A tryptophan sits in a loop at one end of the binding site on our target, a PDZ domain-containing protein from Rhabditomorpha. From there the site runs between strands and a helix. The binder is an 87-residue minibinder.

Target sequence: MERVTVRMARSDRRTPWGFGVTEAPDGAVLIVNVIGGSLADRAGLRNGDVVDKLEDLDNLDINAVDRLLVTAHEKIELIVTRFVLTGNGKKWQKLPRKP

Starting binder: ERKLKVEIEIEAEDRKAAEELERKINELVEQLKKANSKEEAERILEKIQELLAKFGFRMRIRIEIDLEFTKGGKRFRVRFRYRNFGQ

Backbone model:
């Protein structure tokens, strides 16, 4: 896995960041629906990234991420964990406890 | 016993586009009410996510879906939560 810092800025707060978030079963916040050509895409955000920090805050649930992104105007900084699918990594393996 | 909780909030300057998206999502929610398996429910949620990918920019969308049902004495739960930032 990799830790990636993603920074994006906009001059007009009506310009969308170009991504959404969803909640994994364990409560982690996942990046989804990154729009090609968007601010998020150009900043290097990718689908499946796990939000570790947003605006230097950690331990965020989806409601906290939402609130921080709504209050952001011109720029945001995220730190994400990105899973590499080479070798034995599984993109959907989010169950640390096996049956 | 089947339990389904759905919250859909869509804010947009283009109200017609928001109403159309909500209508399309609600059609899929009606299918979700009838789903007979976790796999079927998950396929329907994938379709909802595809709609959100097509129409999500320039709208502020909040969706929460929580489905629980019992089949063969075994409890199944499917949860979907989504937020985007098209403000």
């Amino acid at each position: 896995m990799e830790r990636v810092t993603v920074r994006m800025a906009r001059s007009d707060r009506r310009t969308p960041w170009g991504f959404g978030v969803t909640e994994a079963p364990d409560g982690a916040v996942l990046i989804v629906n990154v729009i090609g050509g968007s601010l998020a895409d150009r900043a290097g955000l990718r689908n499946g990234d796990v939000v570790d920090k947003l605006e230097d805050l950690d331990n965020l649930d989806i409601n906290a991420v939402d609130r921080l992104l709504v209050t952001a105007h011109e720029k945001i900084e995220l730190i994400v964990t990105r899973f590499v699918l080479t070798g034995n990594g599984k993109k959907w393996q989010k169950l640390p406890r096996k049956p | 016993e089947r339990k389904l909780k759905v919250e859909i909030e869509i804010e947009a300057e283009d109200r017609k586009a928001a109403e159309e998206l909500e209508r399309k999502i609600n059609e899929l929610v009606e299918q979700l009410k009838k789903a007979n398996s976790k796999e079927e429910a998950e396929r329907i949620l994938e379709k909802i996510q595809e709609l959100l990918a097509k129409f999500g920019f320039r709208m502020r969308i909040r969706i929460e879906i929580d489905l629980e049902f019992t089949k063969g004495g075994k409890r199944f739960r499917v949860r979907f939560r989504y937020r985007n930032f098209g403000q």

All structures and binding outcomes here are a model's predictions about the interface, not measurements.

At the start, the binder's third strand pairs with the target's backbone, using Arg81, Arg83 and Phe85. Each round edits the reference, the best design so far, and every edit is to the binder.

Round 1. Is the binder predicted to bind worse than the reference after Glu13Leu?

Result: Yes, it is predicted to bind worse. Glu13 lies in a loop without lasting target contact. With leucine there, the model cannot place the binder reliably, so contacts offer no explanation. The edit is dropped.

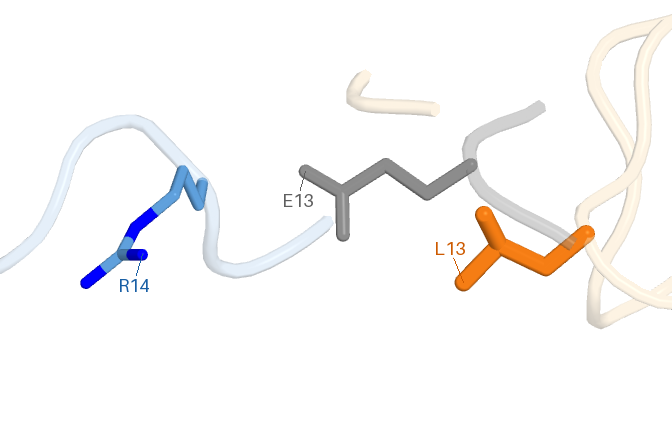
Glu13Leu near target Arg14, with the old side chain gray, the new one orange and target residues blue. Here and below, any dashes link polar atoms that lie close in one sampled model; the discussion ignores those that don't recur across predictions.

Round 2. How would predicted binding shift with Arg81Lys?

Result: It would probably strengthen. Like arginine, lysine forms a salt bridge with target Glu23, touches Ile62 and hydrogen-bonds through its backbone to Thr22 and Glu23. It also lies against Glu23. A positive charge seems to suit this acidic neighbor, but such similar contacts hardly explain the gain. Lys81 enters the reference.

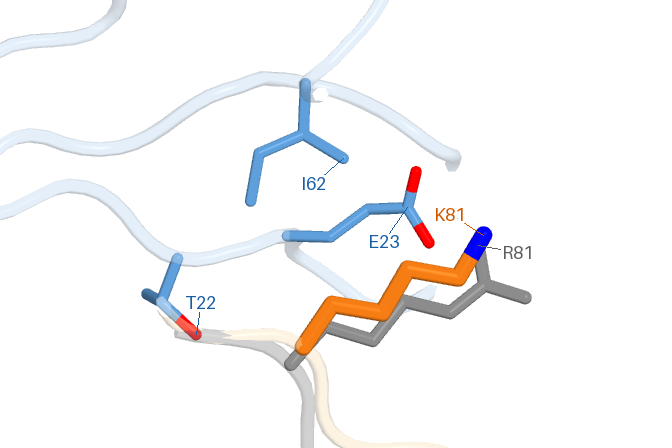
Arg81Lys with target Thr22, Glu23 and Ile62.

Round 3. Would Phe85Trp with Gly86Leu be a gain or a loss for predicted binding?

Result: A large loss. Phe85 nestles among target Trp17, Phe19, Val21, Asp66 and Leu69. Tryptophan reaches Val70 and hydrogen-bonds to Asp66, but loses the backbone bonds to Trp17, Gly18 and Phe19. In the adjoining loop, Leu86 only grazes target Pro16, and binder Arg60 loses its salt bridge to Asp66. Added bulk from either edit may unseat the strand's end. Neither is kept.

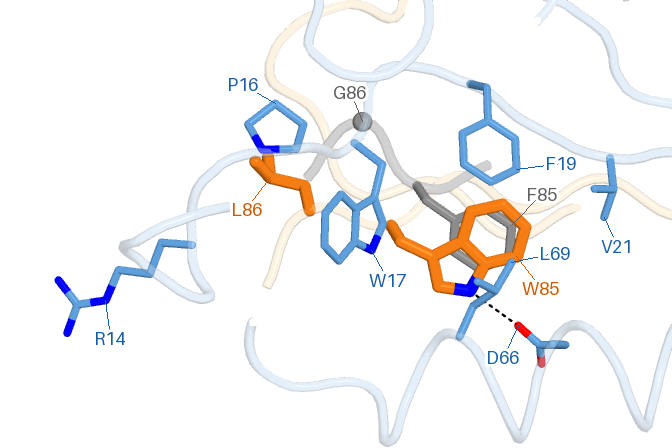
Phe85Trp and Gly86Leu with target Pro16, Trp17, Phe19, Val21, Asp66 and Leu69.

Round 4. Is the binder expected to bind worse after Phe80Val and Lys81Tyr?

Result: Yes, it is expected to bind far worse. Val80 loses phenylalanine's faint contact with target Thr22. Tyr81 keeps the backbone bonds but trades the Glu23 salt bridge for a hydrogen bond to target Asp66. The binder shifts, and its Arg83 loses hold of target Ile62 and Asn63. The lost charge may contribute, though the edits cannot be separated. Both are dropped.

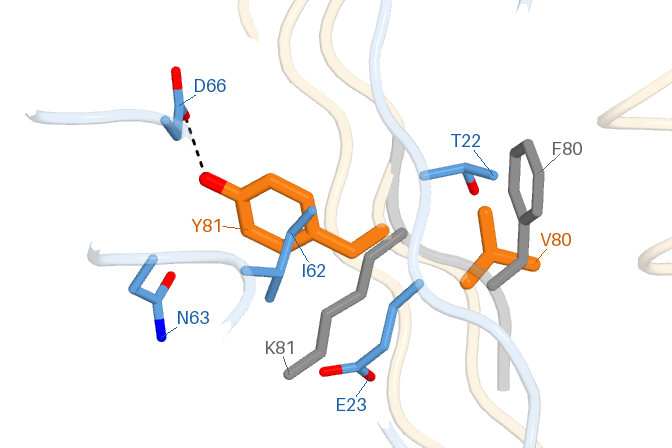
Lys81Tyr and Phe80Val with target Thr22, Glu23, Ile62 and Asp66.

Round 5. How would predicted binding respond to Asn84Gly and Phe85Tyr?

Result: It would probably strengthen. Position 84 brushes target Phe19 and Gly20 before and after. Tyr85 gives up side-chain contact with target Trp17 and Val21, but keeps the backbone bonds and adds a hydrogen bond to Asp66. Binder Tyr82 settles against target Gly20, while binder Arg60 loses its salt bridge. Tyrosine plausibly suits a greasy pocket with an acidic rim, though glycine may share the credit. Both edits carry forward.

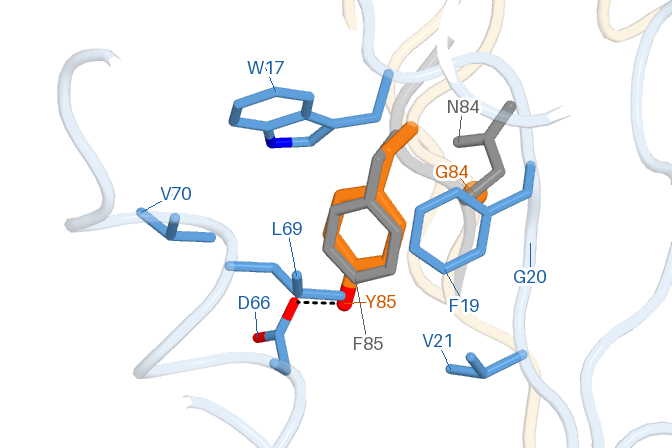
Phe85Tyr and Asn84Gly with target Trp17, Phe19, Gly20, Asp66 and Leu69.

Round 6. Would Arg62Leu with Gly86Gln be a predicted gain or loss?

Result: A large loss. Binder position 62, in the second strand, has no stable target contact either way. Where Gly86 only skims the target, glutamine presses against Gly18 and Ile35 and hydrogen-bonds to the Asn33 backbone. These added contacts do not explain a loss. Position 86 may need glycine's flexibility, or Leu62 may be responsible. The reference stands.

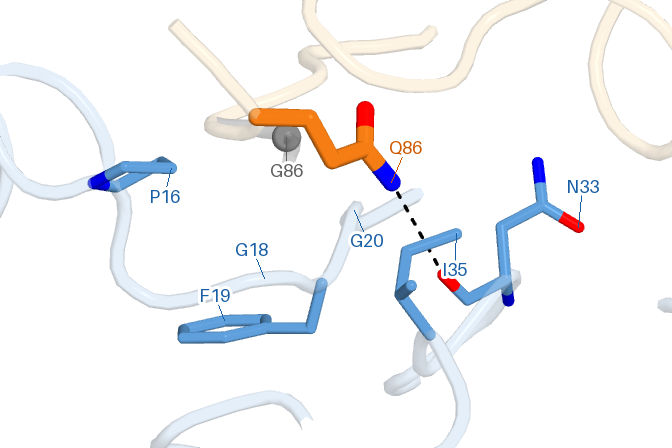
Gly86Gln with target Gly18, Asn33 and Ile35.

Round 7. Is predicted binding worse after Arg83His and Gln87Asn?

Result: No, it is about the same. His83 keeps the backbone bond to target Val21 and the contacts with Val21, Ile62 and Asp66, while its side-chain hydrogen bond moves from Asn63 to Asp66. At the binder's tip, the shorter Asn87 lets go of target Pro16 and Ile35. Binder Arg60 regains its salt bridge with Asp66. These changes may be minor or may cancel, and neither edit is kept.

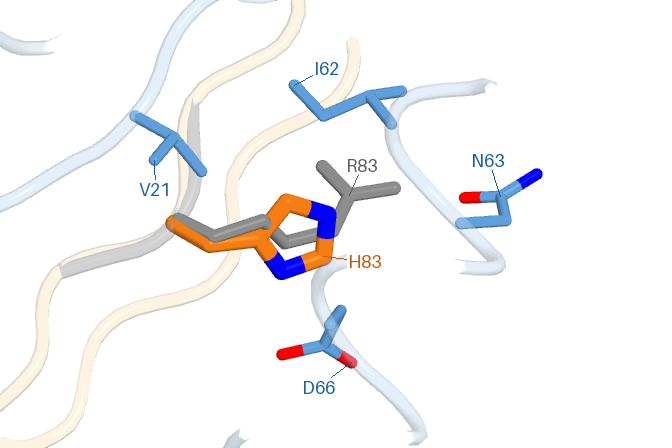
Arg83His with target Val21, Ile62, Asn63 and Asp66.

Round 8. How would predicted binding shift with Lys81Arg and Gln87Leu?

Result: It would probably strengthen. Arg81 makes the same contacts as lysine, and binder Arg79 now also forms a salt bridge with target Glu23. Leu87 leaves target Ile35 and only brushes Pro16, and binder Tyr82 lifts off target Gly20. The added charge pairing may help. Since round 2 favored lysine, neither residue looks inherently better at 81. Both edits join the reference.

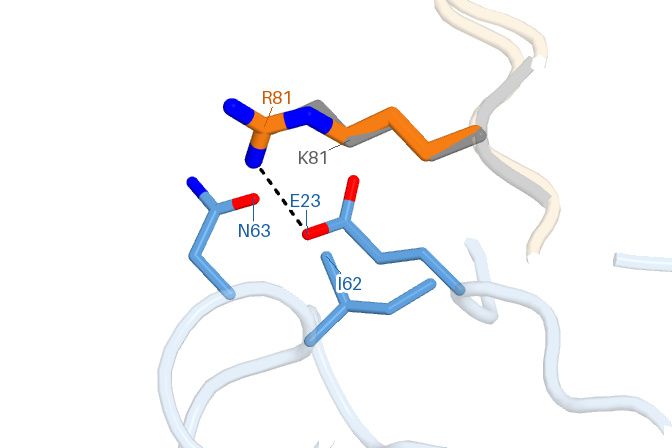
Lys81Arg with target Glu23, Ile62 and Asn63.

Round 9. Would Ala53Phe with Tyr85Ile be a gain or a loss for predicted binding?

Result: A large loss. The model finds no dependable placement for this binder, so any reason is tentative. Ala53, in the second helix, sits just within reach of target Asn33, where a ring might crowd it. Isoleucine at 85 has neither tyrosine's ring to lay against target Leu69 nor its hydroxyl for Asp66. Both edits are discarded.

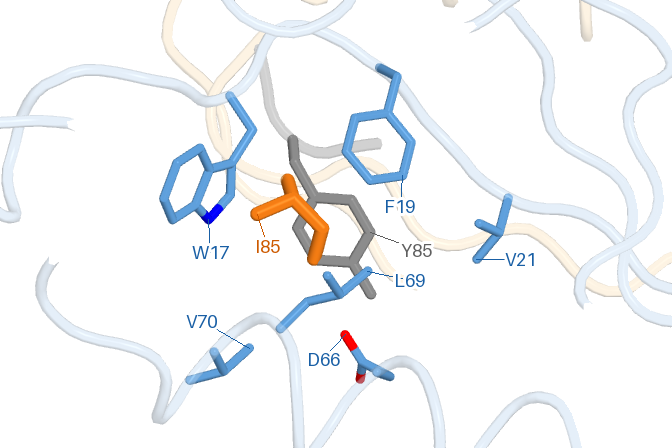
Tyr85Ile with target Phe19, Asp66, Leu69 and Val70.

Round 10. Is the binder predicted to bind worse after Leu52Trp and Arg83Met?

Result: No, it is predicted to bind about the same. Leu52, in the second helix, grazes target Asn33, whereas tryptophan lies against Phe19, Asn33 and Ile35. Met83 keeps arginine's backbone bond and packing but loses the hydrogen bond to target Asn63. Binder Gln49 and Ala53 engage Asn33, while binder Arg81 loses its salt bridge. Position 83 apparently can do without a charge. The reference is unchanged.

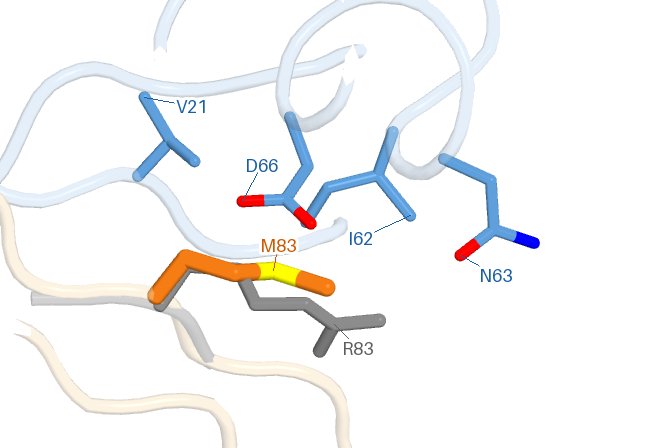
Arg83Met with target Val21, Ile62, Asn63 and Asp66.

Round 11. What would Ala53Leu and Arg81Phe do to predicted binding?

Result: It would likely weaken. Leu53 now rests against target Val32. Phe81 still touches target Glu23 and Ile62 but loses both the salt bridge and the backbone bond to Glu23, and binder Arg79 loses its bridge too. New contacts elsewhere with target Asn33 and Asp66 seem not to compensate. Either edit could be responsible, and neither is kept.

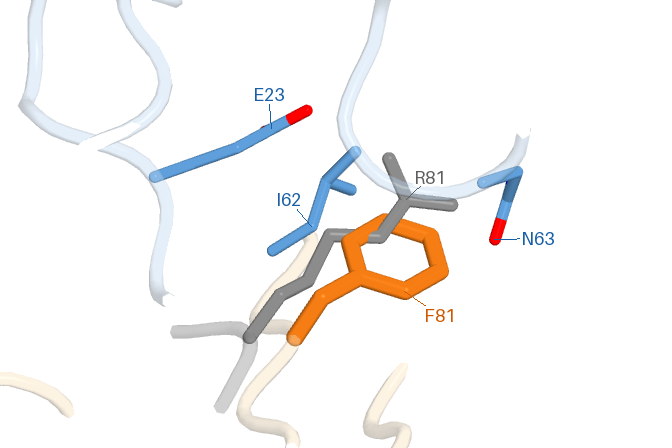
Arg81Phe with target Glu23, Ile62 and Asn63.

Round 12. Would Ala53Leu alone be a predicted gain or loss?

Result: A loss. Leucine only skims target Val32 and Asn33, adding little to alanine's faint contact. Together with round 9, this suggests that the helix prefers a small residue here. It also means round 11's loss cannot be pinned on Phe81. Ala53 stays.

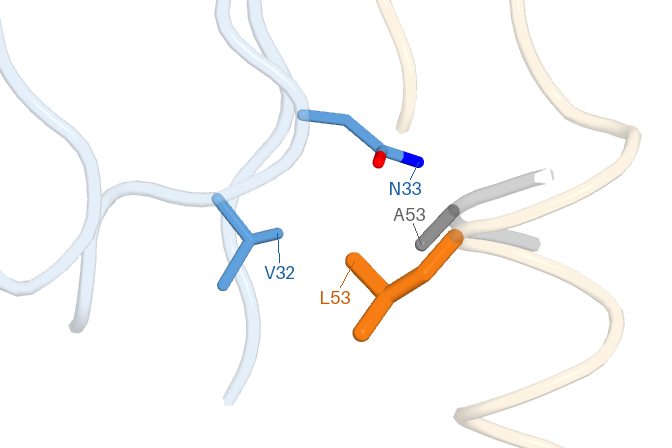
Ala53Leu with target Val32 and Asn33.

Round 13. Is predicted binding worse after Gly56Ala and Phe57Glu?

Result: No, it is better. Both positions lie in the loop after the second helix. Gly56 has no lasting target contact, but alanine's methyl group meets target Ile35, and Glu57 keeps phenylalanine's contact with that residue. A little extra nonpolar contact or a stiffer loop may help, though neither edit is tested alone. Both carry forward.

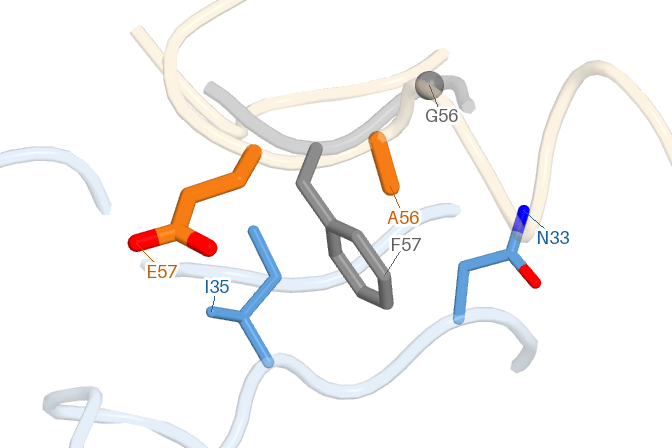
Phe57Glu and Gly56Ala with target Asn33 and Ile35.

Round 14. How would predicted binding shift with Glu7Ser?

Result: It would probably not shift. This position in the first strand stays clear of the target with either side chain, which likely explains why its charge matters so little. Glu7 stays.

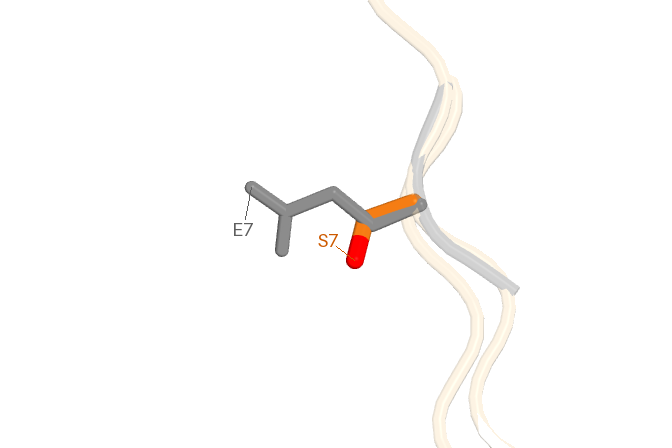
Glu7Ser, with no target residue close enough to draw.

Round 15. Would Arg79Tyr with Gly84Asp be a gain or a loss for predicted binding?

Result: A large loss. Tyr79 gives up the salt bridge and only grazes target Glu23 and Pro25. Asp84 hydrogen-bonds to target Asn33, as does the backbone of binder Ala56, but Ala56 and Glu57 both come away from target Ile35. Removing a positive charge near Glu23 may hurt, as may adding a negative one near hydrophobic Phe19. Both edits are dropped.

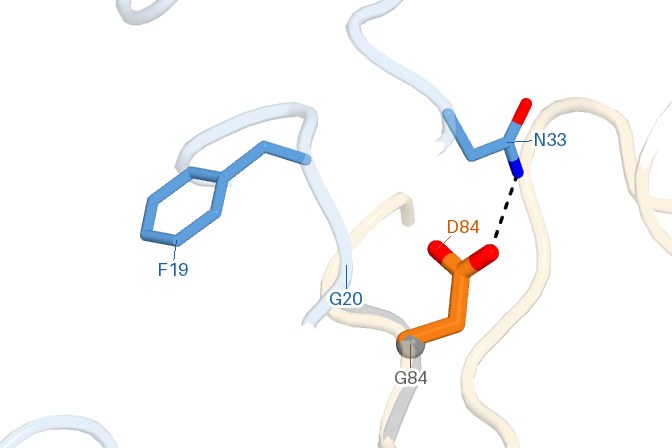
Gly84Asp with target Phe19, Gly20 and Asn33.

Round 16. Is the binder expected to bind worse after Glu11Val and Lys74Glu?

Result: No, it is expected to bind about the same. These positions, in the first and third strands, make no lasting target contact before or after, so their charges probably matter little to the interface. Neither edit is kept.

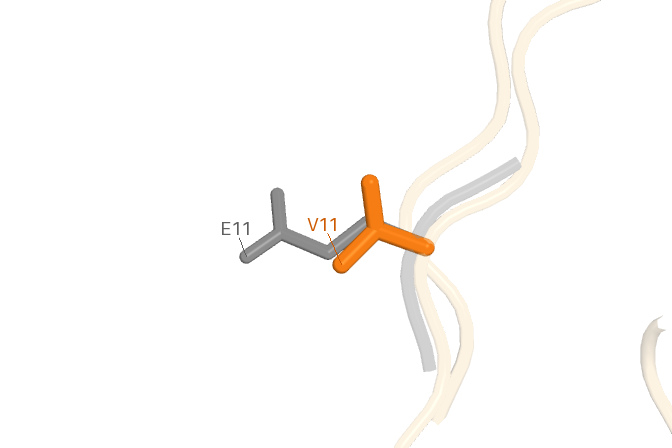
Glu11Val, with no target residue close enough to draw.

The best design is the reference from round 13. It differs from the start by Gly56Ala, Phe57Glu, Asn84Gly, Phe85Tyr and Gln87Leu, with position 81 back at arginine. It is predicted to bind far better than the start, and the model is confident of its interface.

Final binder: ERKLKVEIEIEAEDRKAAEELERKINELVEQLKKANSKEEAERILEKIQELLAKFAERMRIRIEIDLEFTKGGKRFRVRFRYRGYGL

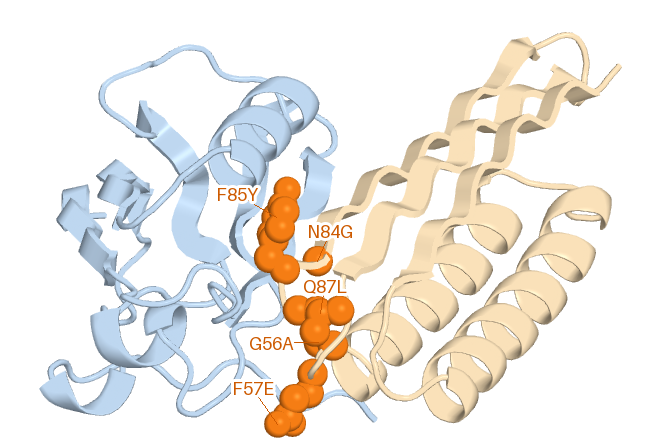
The final complex, with the target pale blue, the binder pale orange and side chains that differ from the start as orange spheres.

For this target, the predictions favor a binder strand that pairs its backbone with target Gly18, Phe19, Val21 and Glu23. At binder position 85 they favor tyrosine or phenylalanine against target Leu69, with tyrosine also bonding to Asp66. They favor positive side chains facing target Glu23: arginine at 79, and arginine or lysine at 81. Binder position 83 covers target Val21 and Ile62, and appears to accept arginine, histidine or methionine. Binder Tyr82, never varied, meets target Val32 and Asn33, while binder Ala56 and Glu57 rest against target Ile35.

The predictions favor keeping binder position 53 small and glycine at 84 and 86. They disfavor leucine at 13, aromatic rings at 79 or 81, and tryptophan or isoleucine at 85. Only the leucines at 13 and 53 are shown to be unfavorable on their own, so the other warnings rest on paired edits and are less certain.